The target was the type IV pilus assembly protein PilZ from Rhodocyclales, possibly a single domain of it.

Target sequence: MRLQTEEDDDVGTDGADQEGTAAEPRAAKGFSFDDMRLGVGDRLQVECPVATGGHRSFVRVVGYMQDTSLIVTTPTAGGKRIGLVEGDLLVVRVFSRQSAFAFRAHVLRVCRLPFEYLHLSFPTLIQGSIIRKATRVRTQLPADTGPEAAGAETVPGVLLNMSATGVLLHTKTALGDKGAAVVLRFTLKLHDVDNELTVVAEIRNVEQAIDADGIEYYYGLDFRDNVPRTRMLIRSFVYQTIIEQPRHVI

Starting nanobody (VHH), numbered sequentially along the chain: QVQLVESGGGMVQPGGSLRLSCAASGFNFSFFPMSWVRRAPGKGPEWVSTIGSNGGTTYYADSVKGRFTISRDNAKNTLYLQMNSLKPEDTALYYCARVLIITKTKFEYDYWGQGTQVTVSS

Modelled complex:
Amino acid sequence: MRLQTEEDDDVGTDGADQEGTAAEPRAAKGFSFDDMRLGVGDRLQVECPVATGGHRSFVRVVGYMQDTSLIVTTPTAGGKRIGLVEGDLLVVRVFSRQSAFAFRAHVLRVCRLPFEYLHLSFPTLIQGSIIRKATRVRTQLPADTGPEAAGAETVPGVLLNMSATGVLLHTKTALGDKGAAVVLRFTLKLHDVDNELTVVAEIRNVEQAIDADGIEYYYGLDFRDNVPRTRMLIRSFVYQTIIEQPRHVI
Amino acid sequence: QVQLVESGGGMVQPGGSLRLSCAASGFNFSFFPMSWVRRAPGKGPEWVSTIGSNGGTTYYADSVKGRFTISRDNAKNTLYLQMNSLKPEDTALYYCARVLIITKTKFEYDYWGQGTQVTVSS
Repeated sequence: MRLQTEEDDDVGTDGADQEGTAAEPRAAKGFSFDDMRLGVGDRLQVECPVATGGHRSFVRVVGYMQDTSLIVTTPTAGGKRIGLVEGDLLVVRVFSRQSAFAFRAHVLRVCRLPFEYLHLSFPTLIQGSIIRKATRVRTQLPADTGPEAAGAETVPGVLLNMSATGVLLHTKTALGDKGAAVVLRFTLKLHDVDNELTVVAEIRNVEQAIDADGIEYYYGLDFRDNVPRTRMLIRSFVYQTIIEQPRHVI
Repeated sequence: QVQLVESGGGMVQPGGSLRLSCAASGFNFSFFPMSWVRRAPGKGPEWVSTIGSNGGTTYYADSVKGRFTISRDNAKNTLYLQMNSLKPEDTALYYCARVLIITKTKFEYDYWGQGTQVTVSS
């Protein structure tokens, strides 16, 4: 399953505050300013009003005063200052390796000396989501899969990406709903040695696609607690891919 | 919840035969490769044989090749070990084990049965 983003490193603004190795999306929870962990020099993306050209530009945090203002450098497009005025509404997006946040802010003041910067209104409604900690790599690994329950038949699938904690599984057969357990059997090649793994995973999300040949299913899966050897092999495969095939890093 | 129950052990003379069975329950048996592992008196565990989940691939320790045959019946959730031409050194407690990892001829397990005793002596 893919996150709903417009760029490779972007994630949606709606989500949950979660710590640990197995991140869960948290619906309908707002974030505080402190959750964004902003510091001087951090990059923010601002989306400027349509009347100014609707540009998305990066700015840097200059500072802030709690409940008063957030101070950022003035956005530019093509090296030219974007003509913002007091009262203009910006959409601000904050991206980190572990989180994505968004909020709306008004321009409180446009300052030009000693350099060009803006006072923005201090945000009160912050939407965000927690990005999974583990780096994901693209894969095309055949897998046998099916529900964990006794008697279920094995069906073919393909692992489309993998991290230390989970996979994206593509099948043409329905496997179950969010929360259901599935079994996966697949092979990881590490330094010319094949390692066949049989693991159990939990469905975190399901997306469907309909094409001319029927319904296709995309399952975001989290591995159930694996024995140490299995965790090590999966992690080793992901890291081997990061080092040897960096174009496959998502 | 996972259960593996071995049977079919006993006393037999050298050159004799036995067939071991392992009844599996509490999990989807057909998804997992399975192994027989034995423990002789005073010794640690020794891998004997492994069979792939669909029965198409089999592996044997050198000490048992040509004498032992591993098989499975996924419809009956049962693993088998046919042991022929038994020798005194085959005397051991034989365990059925569920495989999680196969690396060439190295196997790693998460669940074991209680074992069935095989004794080869005159």

Every structure and effect described here came from computational prediction, and none was measured.

The first trial made the mutation Phe31→Arg in the nanobody's CDR1, and predicted binding was greatly reduced. Phe31 had rested against Thr145, Gly146, Thr154 and Val183 of the target, with its backbone hydrogen-bonded to target Arg185. The arginine variant could not be placed reliably on the target. A charged side chain probably suited this patch of small, uncharged residues poorly, especially beside another arginine. The starting sequence remained the working design.

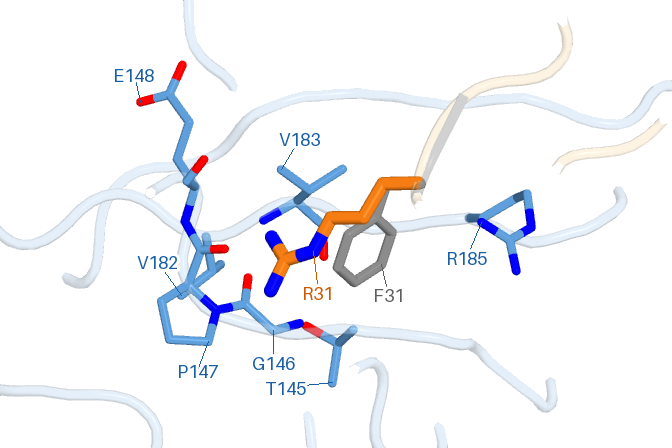
Phe31→Arg laid onto the earlier pose, with the old side chain in gray, the new one in orange and target residues, including Thr145, Val183 and Arg185, in blue. In every panel, a dashed line is a polar contact in that particular model; the text follows the consensus of the predictions, so the two can differ.

Asn28→Val, also in CDR1, sharply reduced predicted binding. Asn28 had lain against Ala149 and Ala150 in a target loop and formed hydrogen bonds to that loop's backbone at Ala149 and Ala152. A valine side chain cannot make such bonds, which may be why no dependable binding arrangement emerged.

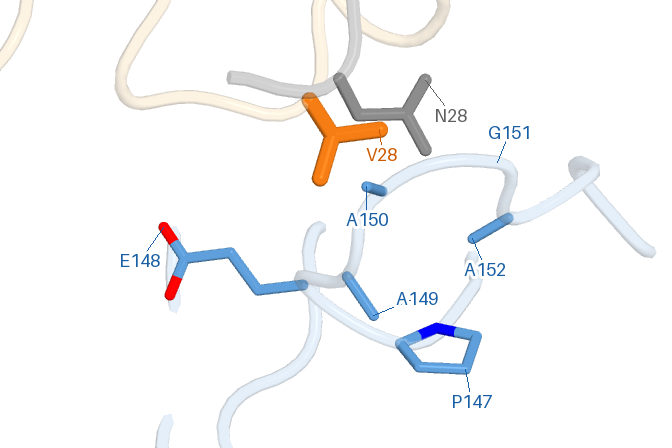
Asn28→Val beside the target loop from Pro147 to Ala152.

The next trial paired Phe31→Ser in CDR1 with Leu100→Thr in CDR3, and predicted binding was again much reduced. Leu100 had touched target Val227 and shared a backbone hydrogen bond with target Thr198, while Phe31 had covered the patch around target Val183. Both mutations replaced a hydrophobic side chain with a smaller, polar one. The modelled complex was too uncertain to interpret, and the loss could not be assigned to either alone.

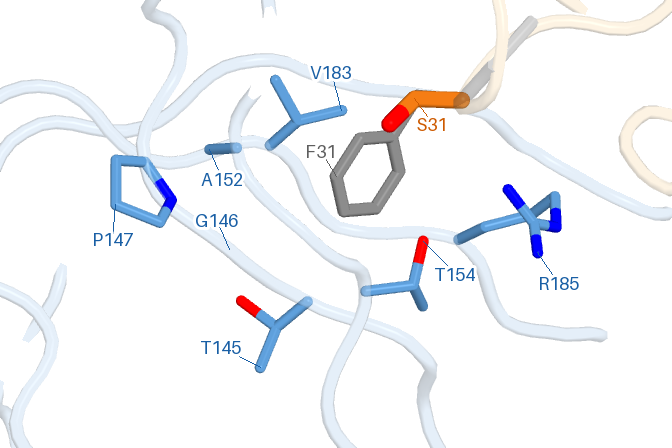
Phe31→Ser superimposed on the earlier pose, near target Thr145, Thr154, Val183 and Arg185.

With Phe32→Leu in CDR1, predicted binding was strongly reduced. The Phe32 ring had sat against target Thr198, and the variant had no trustworthy position on the target. Since leucine is also hydrophobic, the result suggested that the ring's reach or flat shape mattered here.

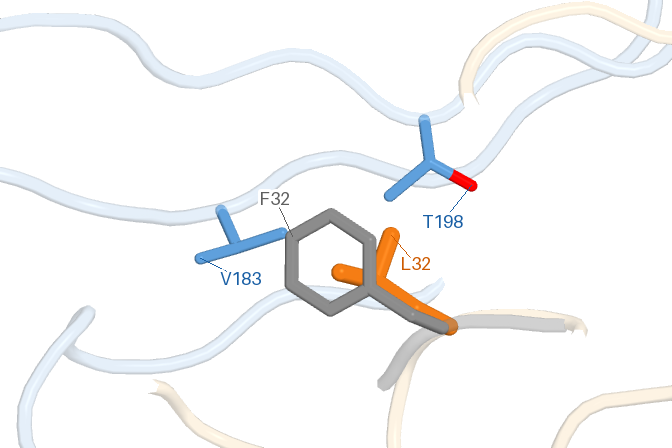
Phe32→Leu laid onto the earlier pose, with target Val183 and Thr198.

Two CDR3 mutations, Ile102→Glu and Glu108→Tyr, together reduced predicted binding by a wide margin. Ile102 had contacted target Glu196 through both its side chain and a backbone hydrogen bond, and Glu108 had formed a salt bridge with target Arg229. In the old arrangement, the pair would have put one negative charge beside another and removed the salt bridge. Either could have been costly, but the variant gave no reliable structure to examine.

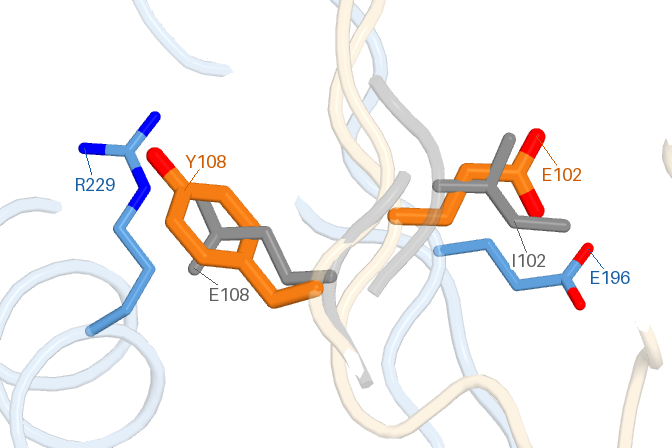
Ile102→Glu and Glu108→Tyr overlaid on the earlier pose, with target Glu196 and Arg229.

Phe31→Tyr brought a large reduction in predicted binding. It added only a hydroxyl to the ring that had lain on target Thr145, Gly146, Thr154 and Val183, yet the nanobody's placement became uncertain. The patch may have offered no suitable partner for a polar group at the tip of the ring.

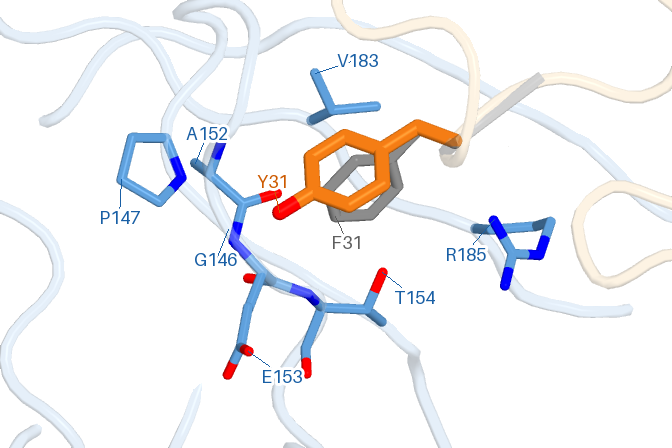
Phe31→Tyr on the earlier pose, near target Gly146, Glu153, Thr154 and Val183.

Leu100→Val in CDR3 greatly improved predicted binding. Valine kept the backbone hydrogen bond with target Thr198 but no longer reached target Val227. In CDR1, Asn28 gained a backbone-to-backbone hydrogen bond with target Glu148. Valine branches at its β-carbon and favors an extended backbone, so it plausibly helped CDR3 lie along the target strand, and its smaller size may have let the nanobody settle more comfortably. This variant became the working design.

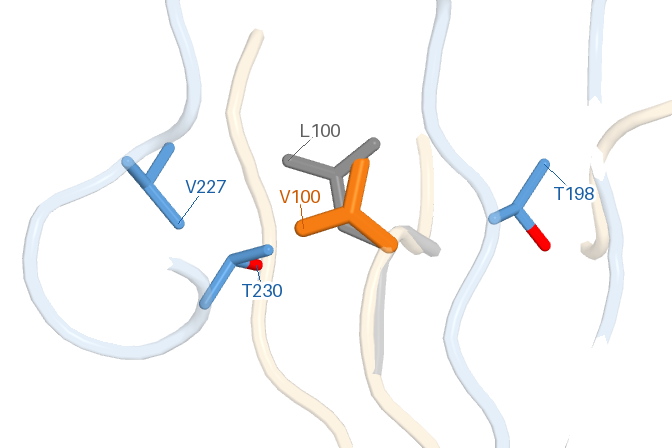
Leu100→Val with target Thr198, Val227 and Thr230.

On that background, Phe31→Thr was combined with Ile102→Leu, and predicted binding was heavily reduced. In the working design, Phe31 had touched target Glu153 as well as its earlier partners, and Ile102 had leaned on target Glu196. Threonine offered less nonpolar surface, while leucine moved the side-chain branch away from the backbone. No convincing complex was predicted, and this trial alone could not separate the two effects.

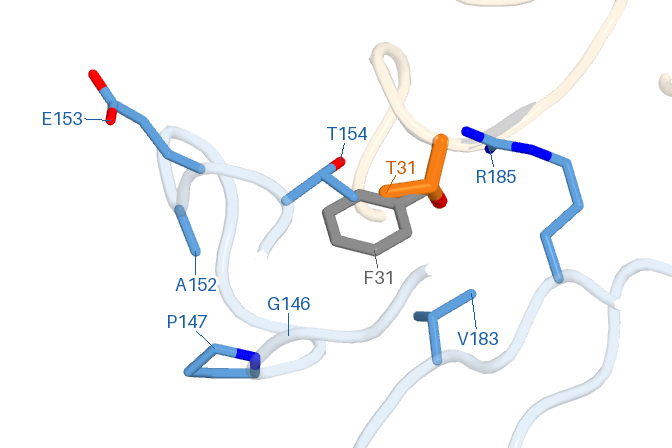
Phe31→Thr superimposed on the earlier pose, near target Gly146, Glu153, Thr154 and Val183.

Asn28→Lys in CDR1, together with Lys104→Tyr in CDR3, reduced predicted binding. Lys28 still touched target Glu148 and hydrogen-bonded to the target backbone, now at Ala150 and Ala152. However, it lost the backbone bond with Glu148, the bond to Ala149 and the close fit against Ala149 and Ala150. Position 104 only grazed target Asp194 with either residue. The altered hold on the target loop seemed the likelier cause, although neither mutation was tested alone.

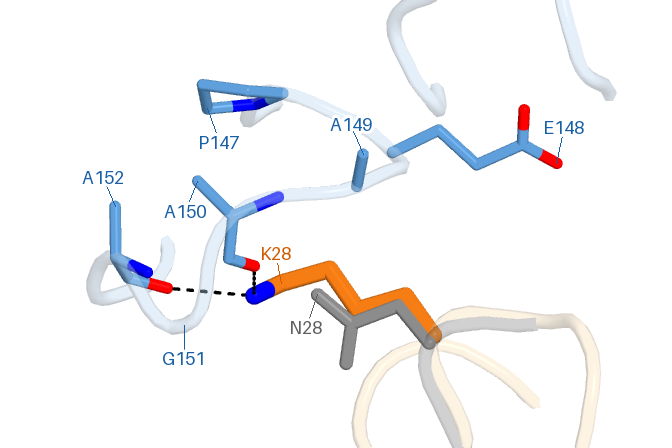
Asn28→Lys beside target Glu148, Ala149, Ala150 and Ala152.

After Ile101→Ala in CDR3, predicted binding was essentially unchanged. Ile101 had nestled against Leu197, Arg229 and Leu233 of the target, whereas alanine made only glancing contact with target Glu196, Leu197, Thr230 and Leu233. Elsewhere, the nanobody's Lys104 gained contact with target Val193, and its Lys106 came near the similarly charged target Arg229. These contacts did not readily explain why losing so much packing cost so little. The working design kept Ile101.

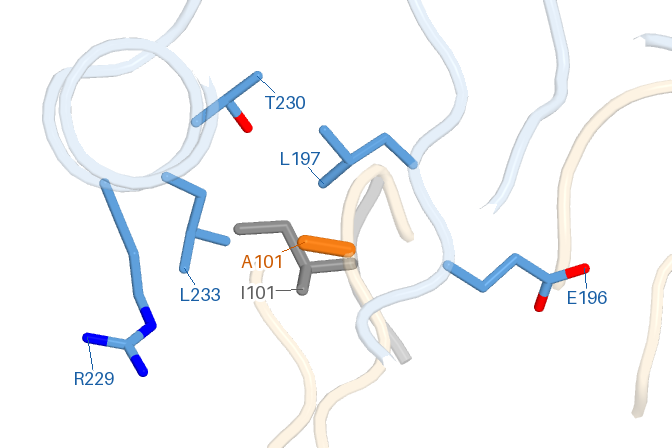
Ile101→Ala among target Leu197, Arg229, Thr230 and Leu233.

Ile102→Leu was then tried alone, and predicted binding was greatly reduced. Leucine preserved the backbone hydrogen bond with target Glu196 but lost the side-chain contact with it. The neighboring Thr103 lost its hydrogen bond to target Asn195 and met target Val193 instead, while the nanobody's Lys106 approached target Arg229. As at position 100, a β-branched residue appeared to support this stretch of CDR3 better than leucine did.

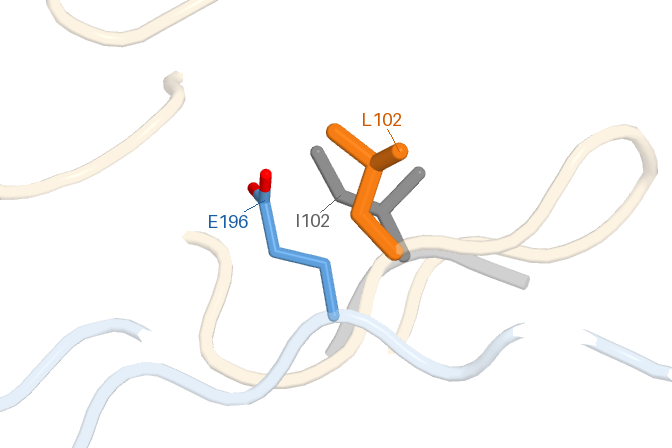
Ile102→Leu next to target Glu196.

Combining Phe31→Ile with Ile102→Val improved predicted binding. Ile31 kept the contacts with target Thr145, Thr154 and Val183 and the backbone bond to Arg185, gaining target Asp144 while giving up Gly146 and Glu153. Val102 held the backbone bond with target Glu196 without the side-chain contact, so losing that contact was probably not the whole of leucine's problem. Asn28 lost its bond to target Ala149 and its packing against Ala149 and Ala150. Compact, β-branched hydrophobic residues may have suited both sites, but their separate contributions were unresolved. Both mutations joined Val100 in the working design.

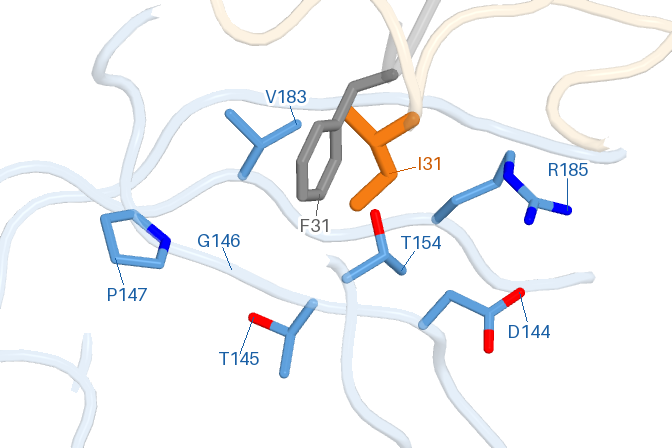
Phe31→Ile with target Asp144, Thr145, Thr154, Val183 and Arg185.

A trial of Ile31→Trp with Lys104→Asn left predicted binding reduced. Tryptophan retained the isoleucine's contacts and added target Gly146, and position 104 still only brushed target Asp194. The nanobody's Asn28, however, lost its hydrogen bonds to the target backbone at Pro147 and Ala152, and bonded to Glu148 through its side chain instead of its backbone. The bulky ring may have nudged CDR1 out of position, though a contribution from Asn104 could not be excluded.

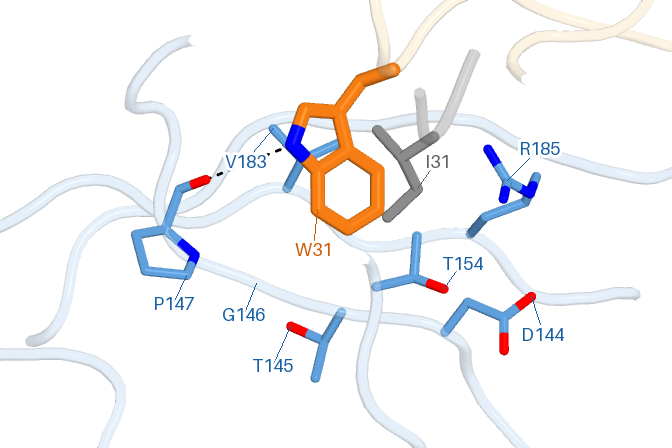
Ile31→Trp near target Asp144, Gly146, Thr154 and Val183.

Predicted binding was improved by Lys104→Gly in CDR3. Lysine and glycine alike made only marginal contact with target Asp194, so the contacts did not account for the gain. Glycine might have eased a turn in the loop, or removing the positive charge might have helped. Gly104 was carried into the working design.

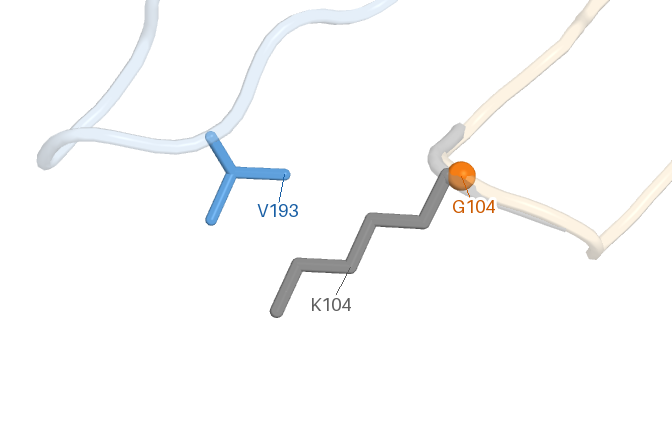
Lys104→Gly with target Val193.

Phe32→Tyr in CDR1 left predicted binding about the same. Both rings lay against target Val183 and Thr198, and Asn28 picked up a contact with target Val183. Set beside the earlier leucine result, this suggested that position 32 needed an aromatic ring and, unlike position 31, could accommodate a hydroxyl. Phe32 stayed in the working design.

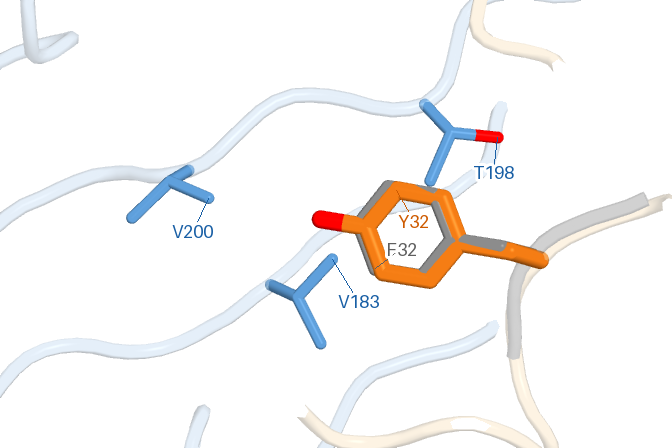
Phe32→Tyr near target Val183, Thr198 and Val200.

When Glu108→Gln was made in CDR3, predicted binding was reduced. Glutamine still rested against target Arg229 but, being neutral, could not form the salt bridge. Because the two side chains are so close in size and shape, the comparison pointed to the negative charge as the useful feature. Glu108 was retained.

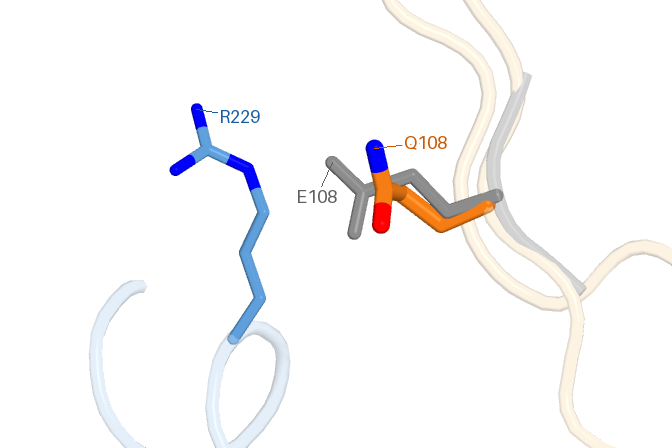
Glu108→Gln beside target Arg229.

Ile31→Phe and Val100→Leu restored two starting residues, and predicted binding was greatly reduced. Phe31 kept the isoleucine's contacts and added target Leu184, while Leu100 kept its backbone bond with target Thr198 and touched target Val227 again. The nanobody also shifted on the target, so the added contacts may have come at the cost of overall fit. This agreed with the earlier advantage of valine at position 100, but left the share of Phe31 uncertain. Neither mutation was kept.

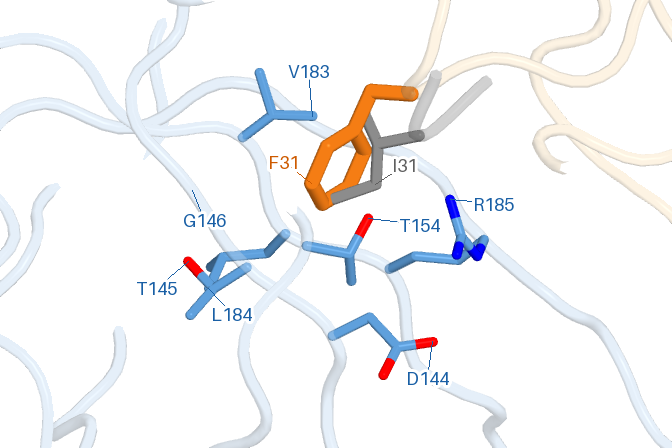
Ile31→Phe with target Asp144, Thr145, Val183, Leu184 and Arg185.

The best design overall carried Phe31→Ile, Leu100→Val, Ile102→Val and Lys104→Gly. Its predicted binding was greatly improved over the start, and its interface was modelled with confidence.

Final sequence: QVQLVESGGGMVQPGGSLRLSCAASGFNFSIFPMSWVRRAPGKGPEWVSTIGSNGGTTYYADSVKGRFTISRDNAKNTLYLQMNSLKPEDTALYYCARVVIVTGTKFEYDYWGQGTQVTVSS

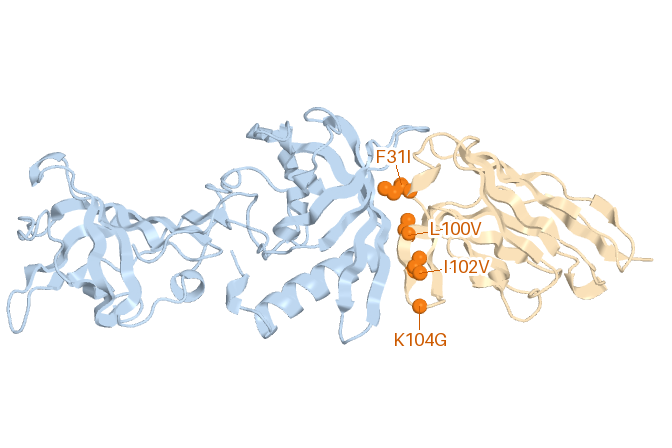
The whole final complex, with the target in pale blue, the nanobody in pale orange and the side chains that differ from the start as orange spheres.

Taken together, the predictions favored a CDR3 that paired its backbone with a target strand, through position 100 to target Thr198 and position 102 to target Glu196. Both suited β-branched hydrophobic residues: valine at 100, and valine or isoleucine at 102. Thr103 added a hydrogen bond to target Asn195, glycine was preferred to lysine at 104, and position 108 did best with a negative charge facing target Arg229. Ile101 made hydrophobic contacts but could be trimmed to alanine with little predicted effect.

In CDR1, the predictions favored asparagine at 28 to hydrogen-bond with the backbone of the target's Pro147 to Ala152 loop, a nonpolar residue such as isoleucine at 31 against target Thr145, Thr154 and Val183, and an aromatic ring at 32 against target Val183 and Thr198. Ser30 in CDR1 and Ser53 in CDR2 bonded to target Thr154 and Arg185 respectively, though neither was varied. The choices to avoid, on these predictions, were polar or charged side chains at 31, valine at 28, leucine at 32, 100 or 102, and loss of the charge at 108.